Side-chain swaps in a minibinder against a fungal ribosome recycling factor domain

The target was a ribosome recycling factor domain-containing protein from Agaricomycetes, possibly a single domain of it, with this sequence: MKAAVEWFRKDCASAEARASGRVTPQLLSPVRVKIEGGEYRLEEVATVGVREGSTLLVTLFDESTMKAVESALYESKLPNIVPQRQDVRTIKIPIPKPTVEARQRLHTEAQRKAEDTRVQLRKQMQTSVKKGKFEKHSVELEEYQKLLDRSIEEVDKTLAQMKKVAGGK

The starting binder, a 64-residue design with three helices, had this sequence: DSEAEMRVAIRGAIEDRLRASIVIMIVVKARNPGASQEELNRLFEEFMQRELEGYIDAMVRILQ

The predicted pose of the binder on its target:
Amino acid sequence: MKAAVEWFRKDCASAEARASGRVTPQLLSPVRVKIEGGEYRLEEVATVGVREGSTLLVTLFDESTMKAVESALYESKLPNIVPQRQDVRTIKIPIPKPTVEARQRLHTEAQRKAEDTRVQLRKQMQTSVKKGKFEKHSVELEEYQKLLDRSIEEVDKTLAQMKKVAGGK
Amino acid sequence: DSEAEMRVAIRGAIEDRLRASIVIMIVVKARNPGASQEELNRLFEEFMQRELEGYIDAMVRILQ
């Protein structure tokens, strides 16, 4: 149950940043860099900063990885990013503000993911009850139900905040 | 001196992370097949110090 809520919260945080036009390093979190037969997260090979509220700056630990990092950025399928090599160690990524249409699409996808997350949480509880992990009417089952209710409320609160950012006022 | 203070701050923020970088060691090993462990340790330190200075130079340019 905790893992599903964390996944949804992380996914919503990324979507909220894109929808609000707020630029954070987390926009690049899906990027995976292939180095010497291994695959690494971008933060394992670089730091990502934000400049002037709208531009990501990627500063490489090792300048010899520039080509690998550039390839990873192009292959990431992140929409509307155009990496610009600033120097031997730095990549500049201007992030355009999303259109009203793009913000609405992000909100619609978040609604679908929220539904999937709610279904997943209820299924996990049903499975745990069916497997006899909890005694009927136990304090432990009641606490698990309270955790489920709080998790669903957190999902709904996150979704409501996204609607606000996406221009639903 | 403002730049000197900036360099100290940047080094303090990142040096331990670079020393722990498994990616740097992987690159050093790939470039030096057949090197003894003693040679790899020396080469890692030289490489790490060079890349640290290059990183600090880049961050100073960004922050100025």
């Amino acid at each position: 149950m905790k893992a599903a809520v964390e996944w949804f919260r992380k996914d919503c945080a990324s979507a909220e940043a894109r929808a609000s036009g707020r630029v954070t390093p987390q926009l690049l979190s899906p990027v995976r860099v292939k180095i010497e037969g291994g695959e690494y997260r971008l933060e394992e090979v670089a730091t990502v900063g934000v400049r002037e509220g709208s531009t990501l700056l990627v500063t490489l630990f090792d300048e010899s990885t520039m080509k690998a990092v550039e390839s990873a950025l192009y292959e990431s399928k992140l929409p509307n990013i155009v990496p610009q090599r600033q120097d031997v160690r730095t990549i500049k990524i201007p992030i355009p503000k999303p259109t009203v249409e793009a913000r609405q699409r992000l909100h619609t996808e978040a609604q679908r993911k929220a539904e999937d997350t709610r279904v997943q949480l209820r299924k996990q509880m049903q499975t745990s009850v069916k497997k006899g992990k909890f005694e009927k009417h136990s304090v432990e089952l009641e606490e698990y139900q309270k955790l489920l209710d709080r998790s669903i409320e957190e999902v709904d609160k996150t979704l409501a905040q996204m609607k606000k950012v996406a221009g639903g006022k | 001196d403002s730049e000197a203070e900036m360099r100290v701050a940047i080094r303090g923020a990142i040096e331990d992370r670079l020393r722990a970088s498994i990616v740097i060691m992987i690159v050093v090993k790939a470039r030096n097949p057949g090197a003894s462990q003693e040679e790899l340790n020396r080469l890692f330190e030289e490489f790490m110090q060079r890349e640290l200075e290059g990183y600090i130079d880049a961050m100073v340019r960004i922050l100025q």

The site covered target strand residues including I35, Y40, T47, L57 and T59, a helical stretch from E43 to V45, and a loop from F61 to T65. It mixed hydrophobic surface with acidic residues (E36, E43, E44, D62, E63 and D87) and the basic R51 and R89. All structures and binding effects described here were inferred by computation, and none was measured. Each mutant was made from the best design so far, the incumbent, and compared with it.

The first mutant swapped E to W at position 51, in binder helix 3. E51 had formed a salt bridge with target R89, hydrogen bonded to the backbone of E63 and rested against D62, close to the negative charges of both. The mutant ranked far worse, and no reliable model of its complex emerged. Tryptophan cannot form the salt bridge, and its bulk may also have been hard to accommodate.

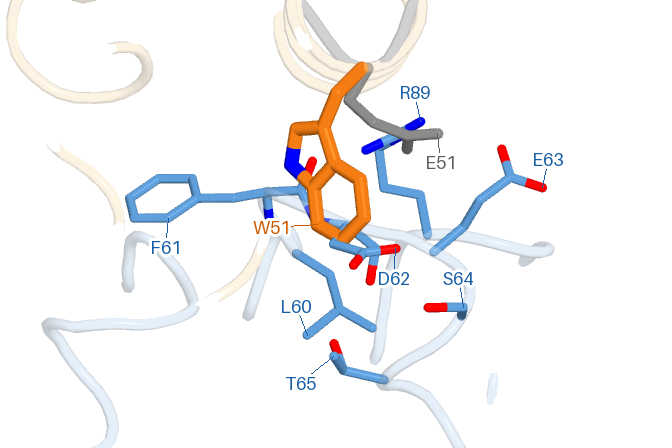
E to W at position 51, overlaid on the earlier pose, with the old side chain gray, the new one orange and target residues including D62, E63 and R89 blue. Dashes in these pictures mark polar contacts in a single prediction; the text counts only contacts that most of the models share.

Next came Y to Q at position 55, a turn further along the same helix. The tyrosine had lain against target T47, T59 and F61 and made a hydrogen bond to T47. Predicted affinity was far lower, and the binder could not be placed with confidence. Glutamine can hydrogen bond, but it probably could not replace the broad packing face of the ring.

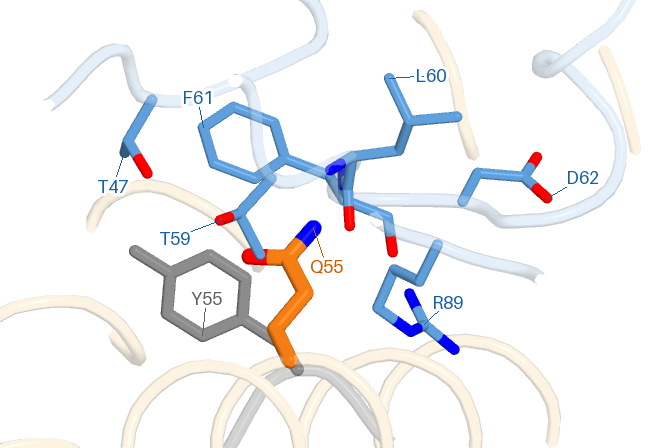
Y to Q at position 55, overlaid on the earlier pose beside target T47, T59 and F61.

The same tyrosine, with its contacts to target T47, T59 and F61, was changed again by swapping Y to N at position 55. This was predicted to be very harmful, and the binding mode was left uncertain. Asparagine is shorter than glutamine and presumably left the same surface uncovered.

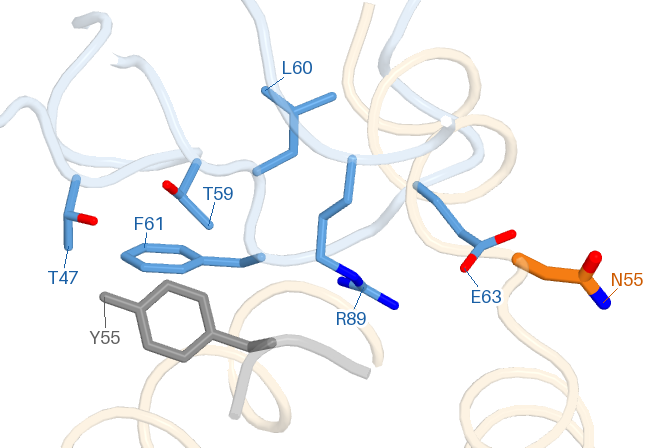
Y to N at position 55, shown on the earlier pose with target T47, T59 and F61.

Swapping E to I at position 51 replaced the partner of target R89 and the E63 backbone with a compact hydrophobic residue. The design ranked far worse and gave no dependable complex. Any relief of repulsion from target D62 and E63 was apparently outweighed by the loss of the glutamate's polar bonds.

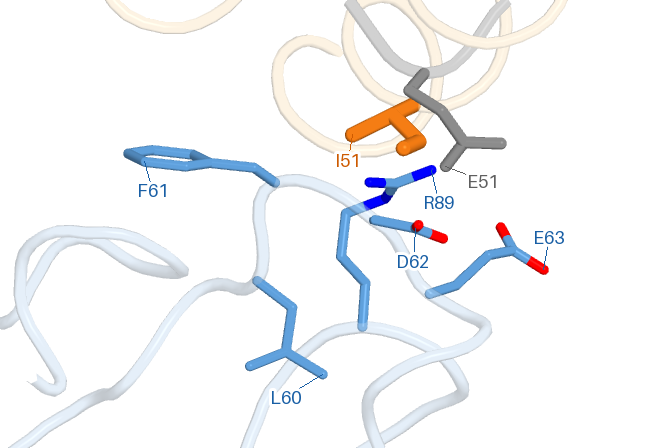
E to I at position 51, shown on the earlier pose with target D62, E63 and R89.

In binder helix 1, R to Q at position 17 changed a residue that had hydrogen bonded to the backbone of target E43 and leaned on F61. Predicted affinity fell steeply, with no trustworthy structure to inspect. Glutamine is both shorter and neutral, so reduced reach or the loss of a positive charge beside target E43 and E44 could have been responsible.

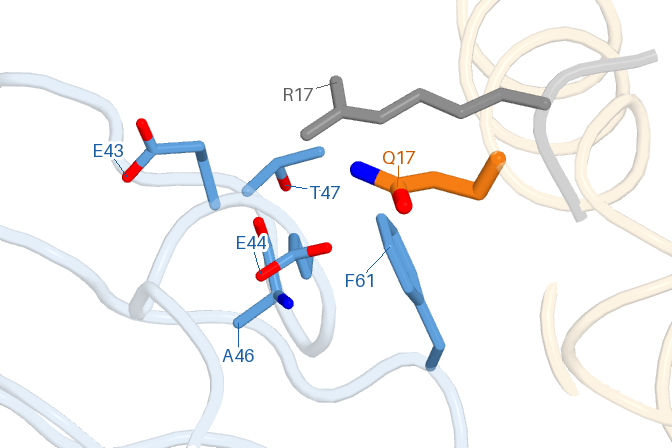
R to Q at position 17, overlaid on the earlier pose near target E43, E44, A46 and F61.

In binder helix 2, V to W at position 27 enlarged a side chain that had only grazed target I35, D62 and S64. The mutant ranked far worse, so the starting design remained the incumbent. Its placement on the target was unresolved. The light contacts of valine may have concealed a space too narrow for an indole ring.

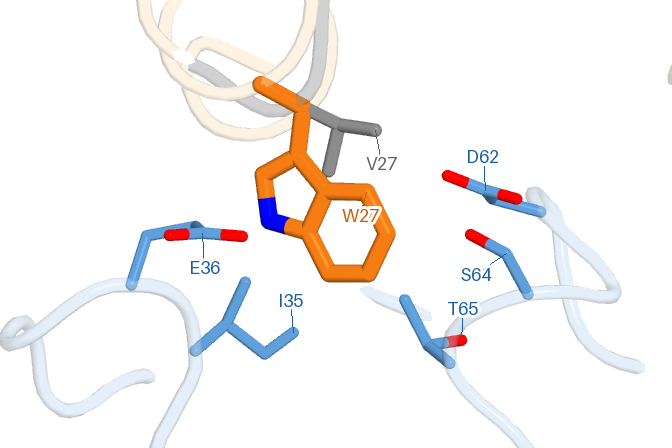
V to W at position 27, overlaid on the earlier pose near target I35, D62 and S64.

The next swap was I to P at position 22, at the start of binder helix 2, where the isoleucine had made glancing contact with target Y40. This mutant ranked better and became the incumbent. P22 sat against target Y40 and E44, while binder S21 gained a hydrogen bond to the E44 backbone and contact with F61. Binder V23 exchanged its contacts with target I35 and Y40 for D62, and binder A30 lost touch with target E36. Proline is often well tolerated in the first turn of a helix, and its rigidity may have set the preceding loop in a useful shape.

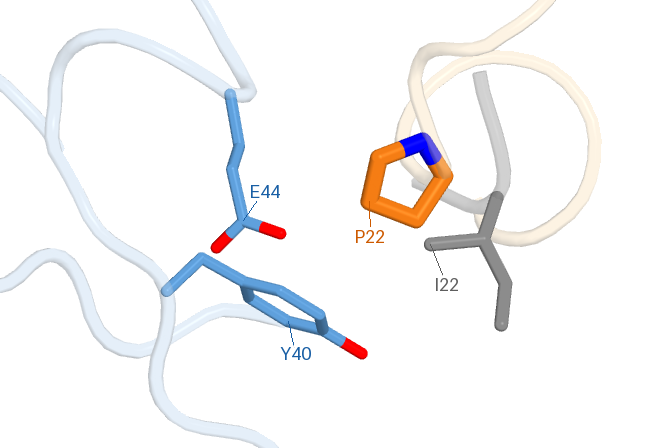
I to P at position 22, with target Y40 and E44.

On this background came R to K at position 17. The arginine now hydrogen bonded to the backbones of target E43 and A46 as well as touching F61. The swap was predicted to be harmless but offered no gain, and it was not kept. Lysine retained the F61 contact without the hydrogen bonds, and binder I62 picked up packing against target R51. Set beside the glutamine result, this suggested that a long, positive side chain mattered more than those particular bonds.

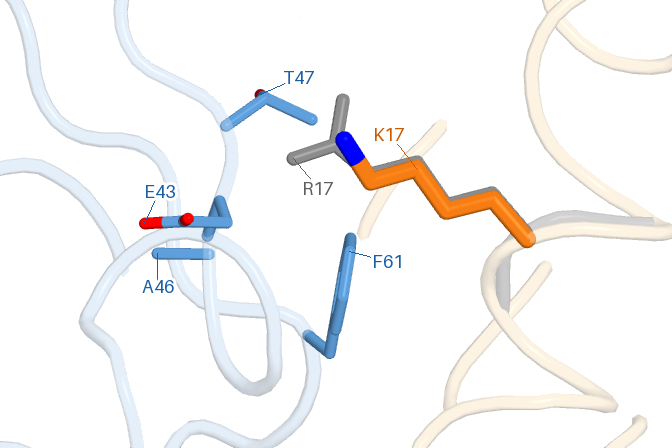
R to K at position 17, with target E43, A46, T47 and F61.

V to F at position 23 put an aromatic ring where valine had nestled against target V45 and D62. Predicted affinity was lower. The phenylalanine reached target I35, Y40 and V45, binder A30 regained target E36, and binder R31 made a salt bridge to D62 and a hydrogen bond to S64. However, binder R17 lost its hold on target A46 and F61, and binder S21 lost its bond to the E44 backbone. The larger residue seemed to shift the binder, gaining contacts along helix 2 at the expense of more valuable ones.

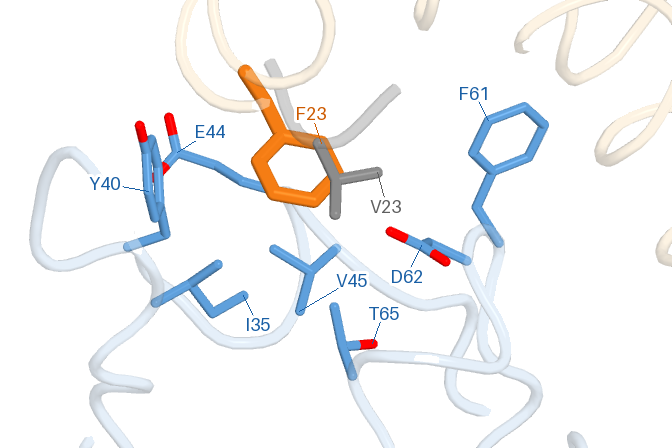
V to F at position 23, with target I35, Y40, V45 and D62.

Another mutant carried R to F at position 17, in place of the arginine that met target F61 and the E43 and A46 backbones. It ranked far worse, and no convincing bound arrangement was found. A ring could in principle pack against F61, but like glutamine it lacks the charge that arginine and lysine share, which again pointed to electrostatics.

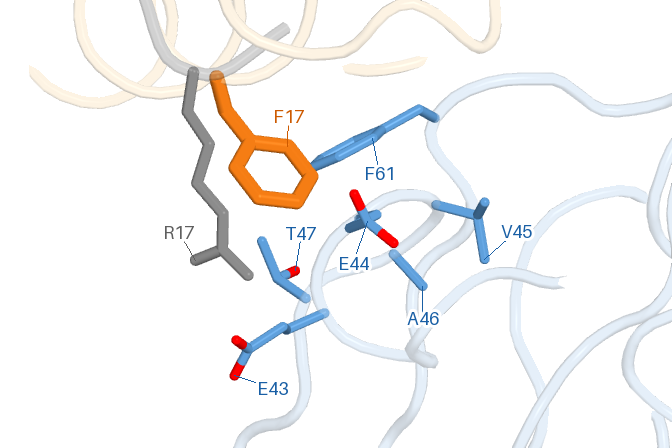
R to F at position 17, shown on the earlier pose with target E43, E44, A46 and F61.

The neighboring swap, L to I at position 18, altered a helix 1 residue that had rested on target F61. It was predicted to be helpful and was carried forward with P22. Isoleucine touched the same F61, and nothing changed elsewhere, so the contacts did not explain the gain. A closer fit of the differently branched side chain was one possibility.

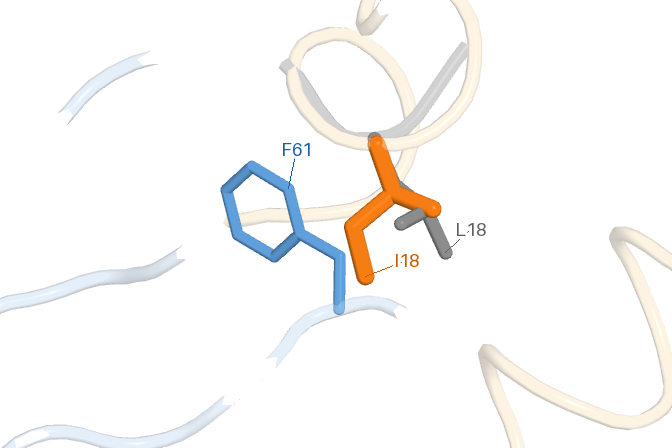
L to I at position 18, with target F61.

Y to A at position 55 cut back to a methyl group the side chain that had covered target T47, T59 and F61. The mutant ranked far below the incumbent and had no reliable docked position. With glutamine and asparagine faring similarly, the ring's packing, perhaps together with its hydroxyl's bond to T47, appeared central to the interface.

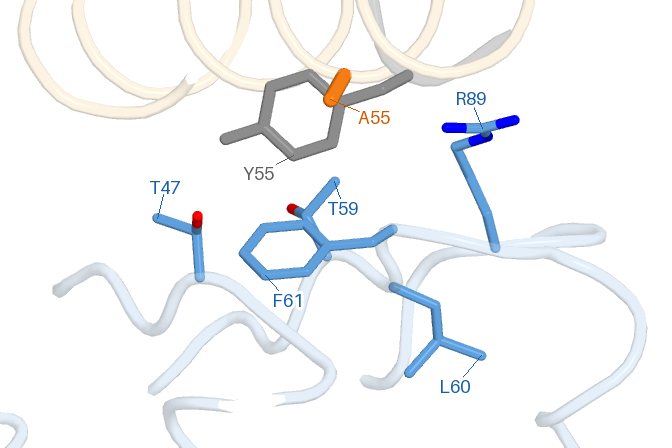
Y to A at position 55, with target T47, T59 and F61.

E to L at position 51 followed. In the incumbent, the glutamate touched target D62, bonded to the E63 backbone and held R89 through both a salt bridge and a backbone hydrogen bond. Predicted affinity was much lower. Leucine kept only the D62 contact, and packing gained elsewhere (binder P22, V23 and I26 against target E44, T65 and I35, respectively) did not compensate. Since leucine suits a helix well, missing polar bonds were the likeliest explanation common to tryptophan, isoleucine and leucine.

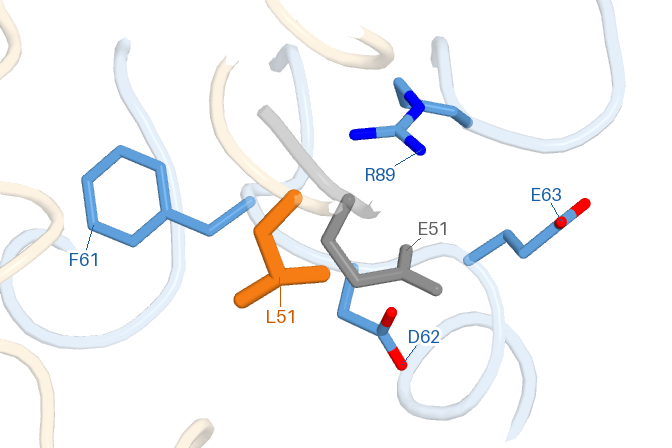
E to L at position 51, with target F61, D62, E63 and R89.

In the binder loop before helix 2, S to M at position 21 replaced a residue that had bonded to the backbone of target E44 and touched F61. The swap was predicted to be severely harmful, and the complex could not be modelled with confidence. Methionine lacks the hydroxyl and needs much more room, and either could have disrupted this close approach to the target backbone.

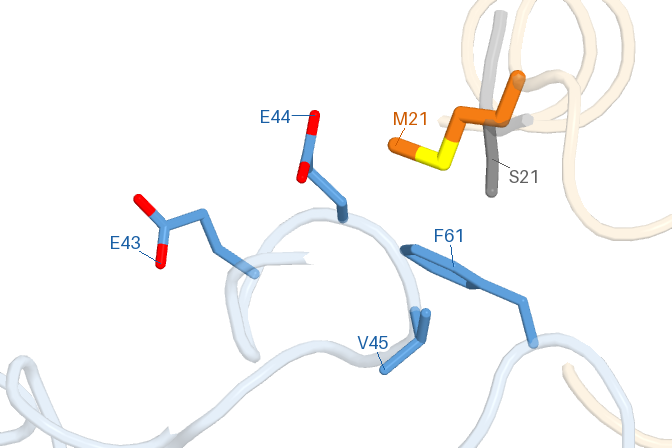
S to M at position 21, with target E43, E44, V45 and F61.

Near the end of binder helix 3, R to K at position 61 changed the salt bridge partner of target D87. The ranking was about the same, and the incumbent stayed. Lysine only brushed D87, suggesting that the bridge contributed little or that a positive charge nearby was enough.

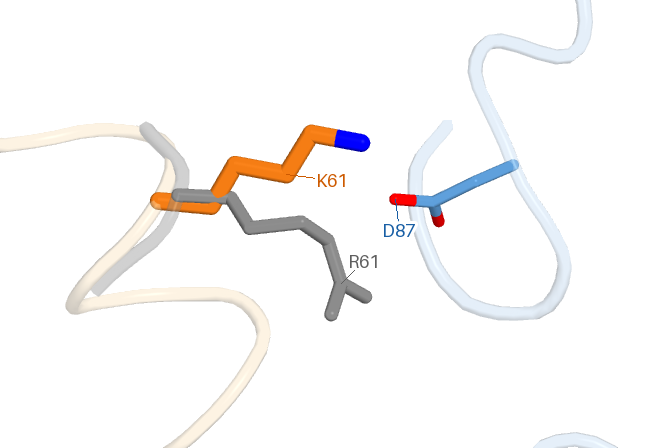
R to K at position 61, with target D87.

K to R at position 29 involved a helix 2 residue with no persistent target contact. Predicted affinity was essentially unchanged, and the swap was not retained. Arginine found no stable partner either, as might be expected when charge is conserved away from the interface.

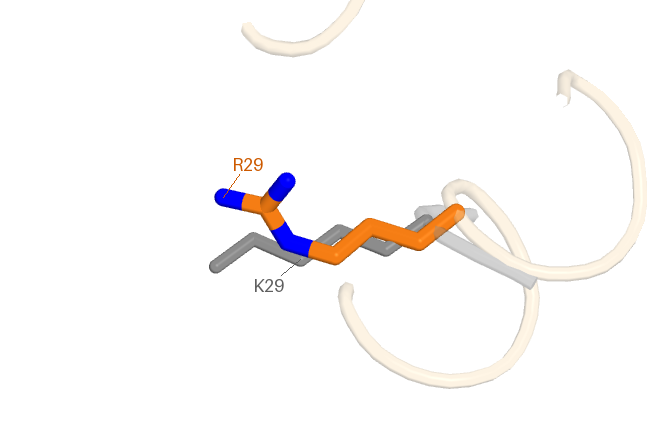
K to R at position 29, with no target residue near enough to draw.

F to R at position 47, in binder helix 3, replaced a ring that had lain against target D62. The mutant ranked better and took over as the incumbent, keeping I18 and P22. R47 formed a salt bridge with D62, while binder I14 lost a contact with target T47. A positive side chain was probably a better neighbor for the carboxylate than a hydrophobic ring, and it may also have eased the repulsion between D62 and binder E51.

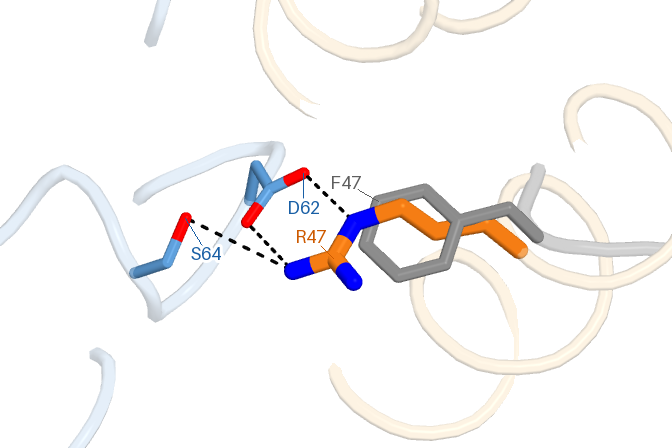
F to R at position 47, with target D62 and S64.

One residue along, M to F at position 48 changed a side chain that had no lasting contact with the target. The predicted effect was neutral, so methionine stayed. Phenylalanine did not engage the target either, and the binder apparently accommodated both hydrophobic residues.

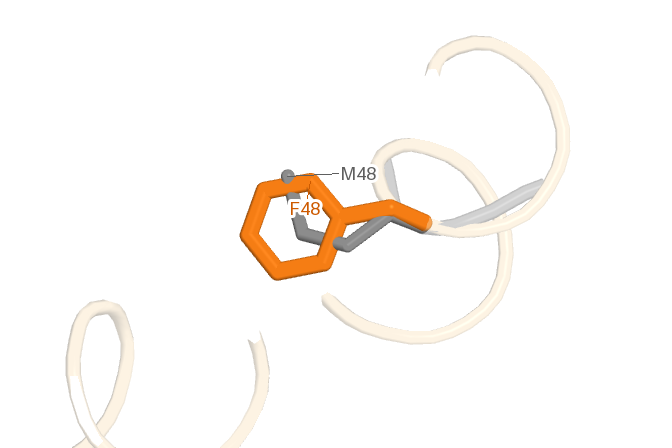
M to F at position 48, with no target residue close enough to show.

D to P at position 1 altered the binder's N-terminus, which had made no consistent contact with the target. This mutant ranked about level with the incumbent and was not adopted. Proline likewise stayed out of the interface, and the chain end probably had little influence on it.

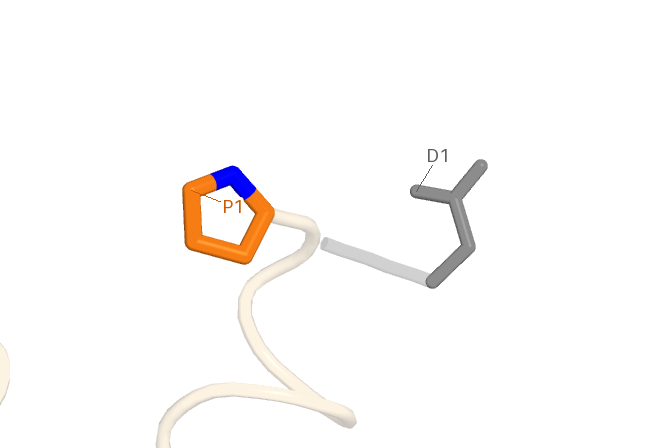
D to P at position 1, with the old binder overlaid on the new pose and no target residue near enough to draw.

The best design overall combined L to I at position 18, I to P at position 22 and F to R at position 47. It ranked far better than the start, and its interface was predicted with confidence.

Its sequence was: DSEAEMRVAIRGAIEDRIRASPVIMIVVKARNPGASQEELNRLFEERMQRELEGYIDAMVRILQ

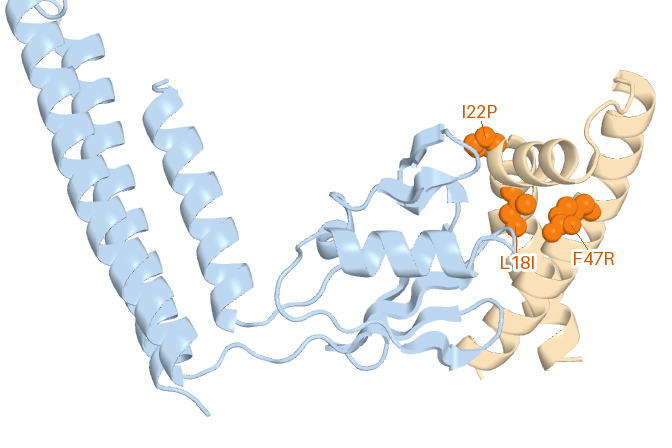
The whole final complex, with the target pale blue, the binder pale orange and the side chains that differ from the start as orange spheres.

Taken together, the predictions favored a binder that surrounded target F61 and answered the charges on either side of it. Binder I14, R17, I18, S21, V23 and Y55 all met that ring in the final model. Tyrosine was strongly preferred at position 55, where it also covered target T47 and T59, and isoleucine was preferred to leucine at position 18. Toward target E43 and E44, the predictions favored a long positive residue, R or K, at position 17, a small hydrogen-bonding serine at 21 and a proline to begin helix 2 at 22. Toward target D62, E63 and R89, they favored arginine at position 47 and glutamate at 51, despite the glutamate's acidic neighbors.

The swaps to avoid, by these predictions, were those that removed the charge at binder position 17, made 51 hydrophobic, took the ring from 55, or put bulky residues at 21, 23 or 27. The swaps tried at binder positions 1, 29, 48 and 61 made little difference to predicted affinity.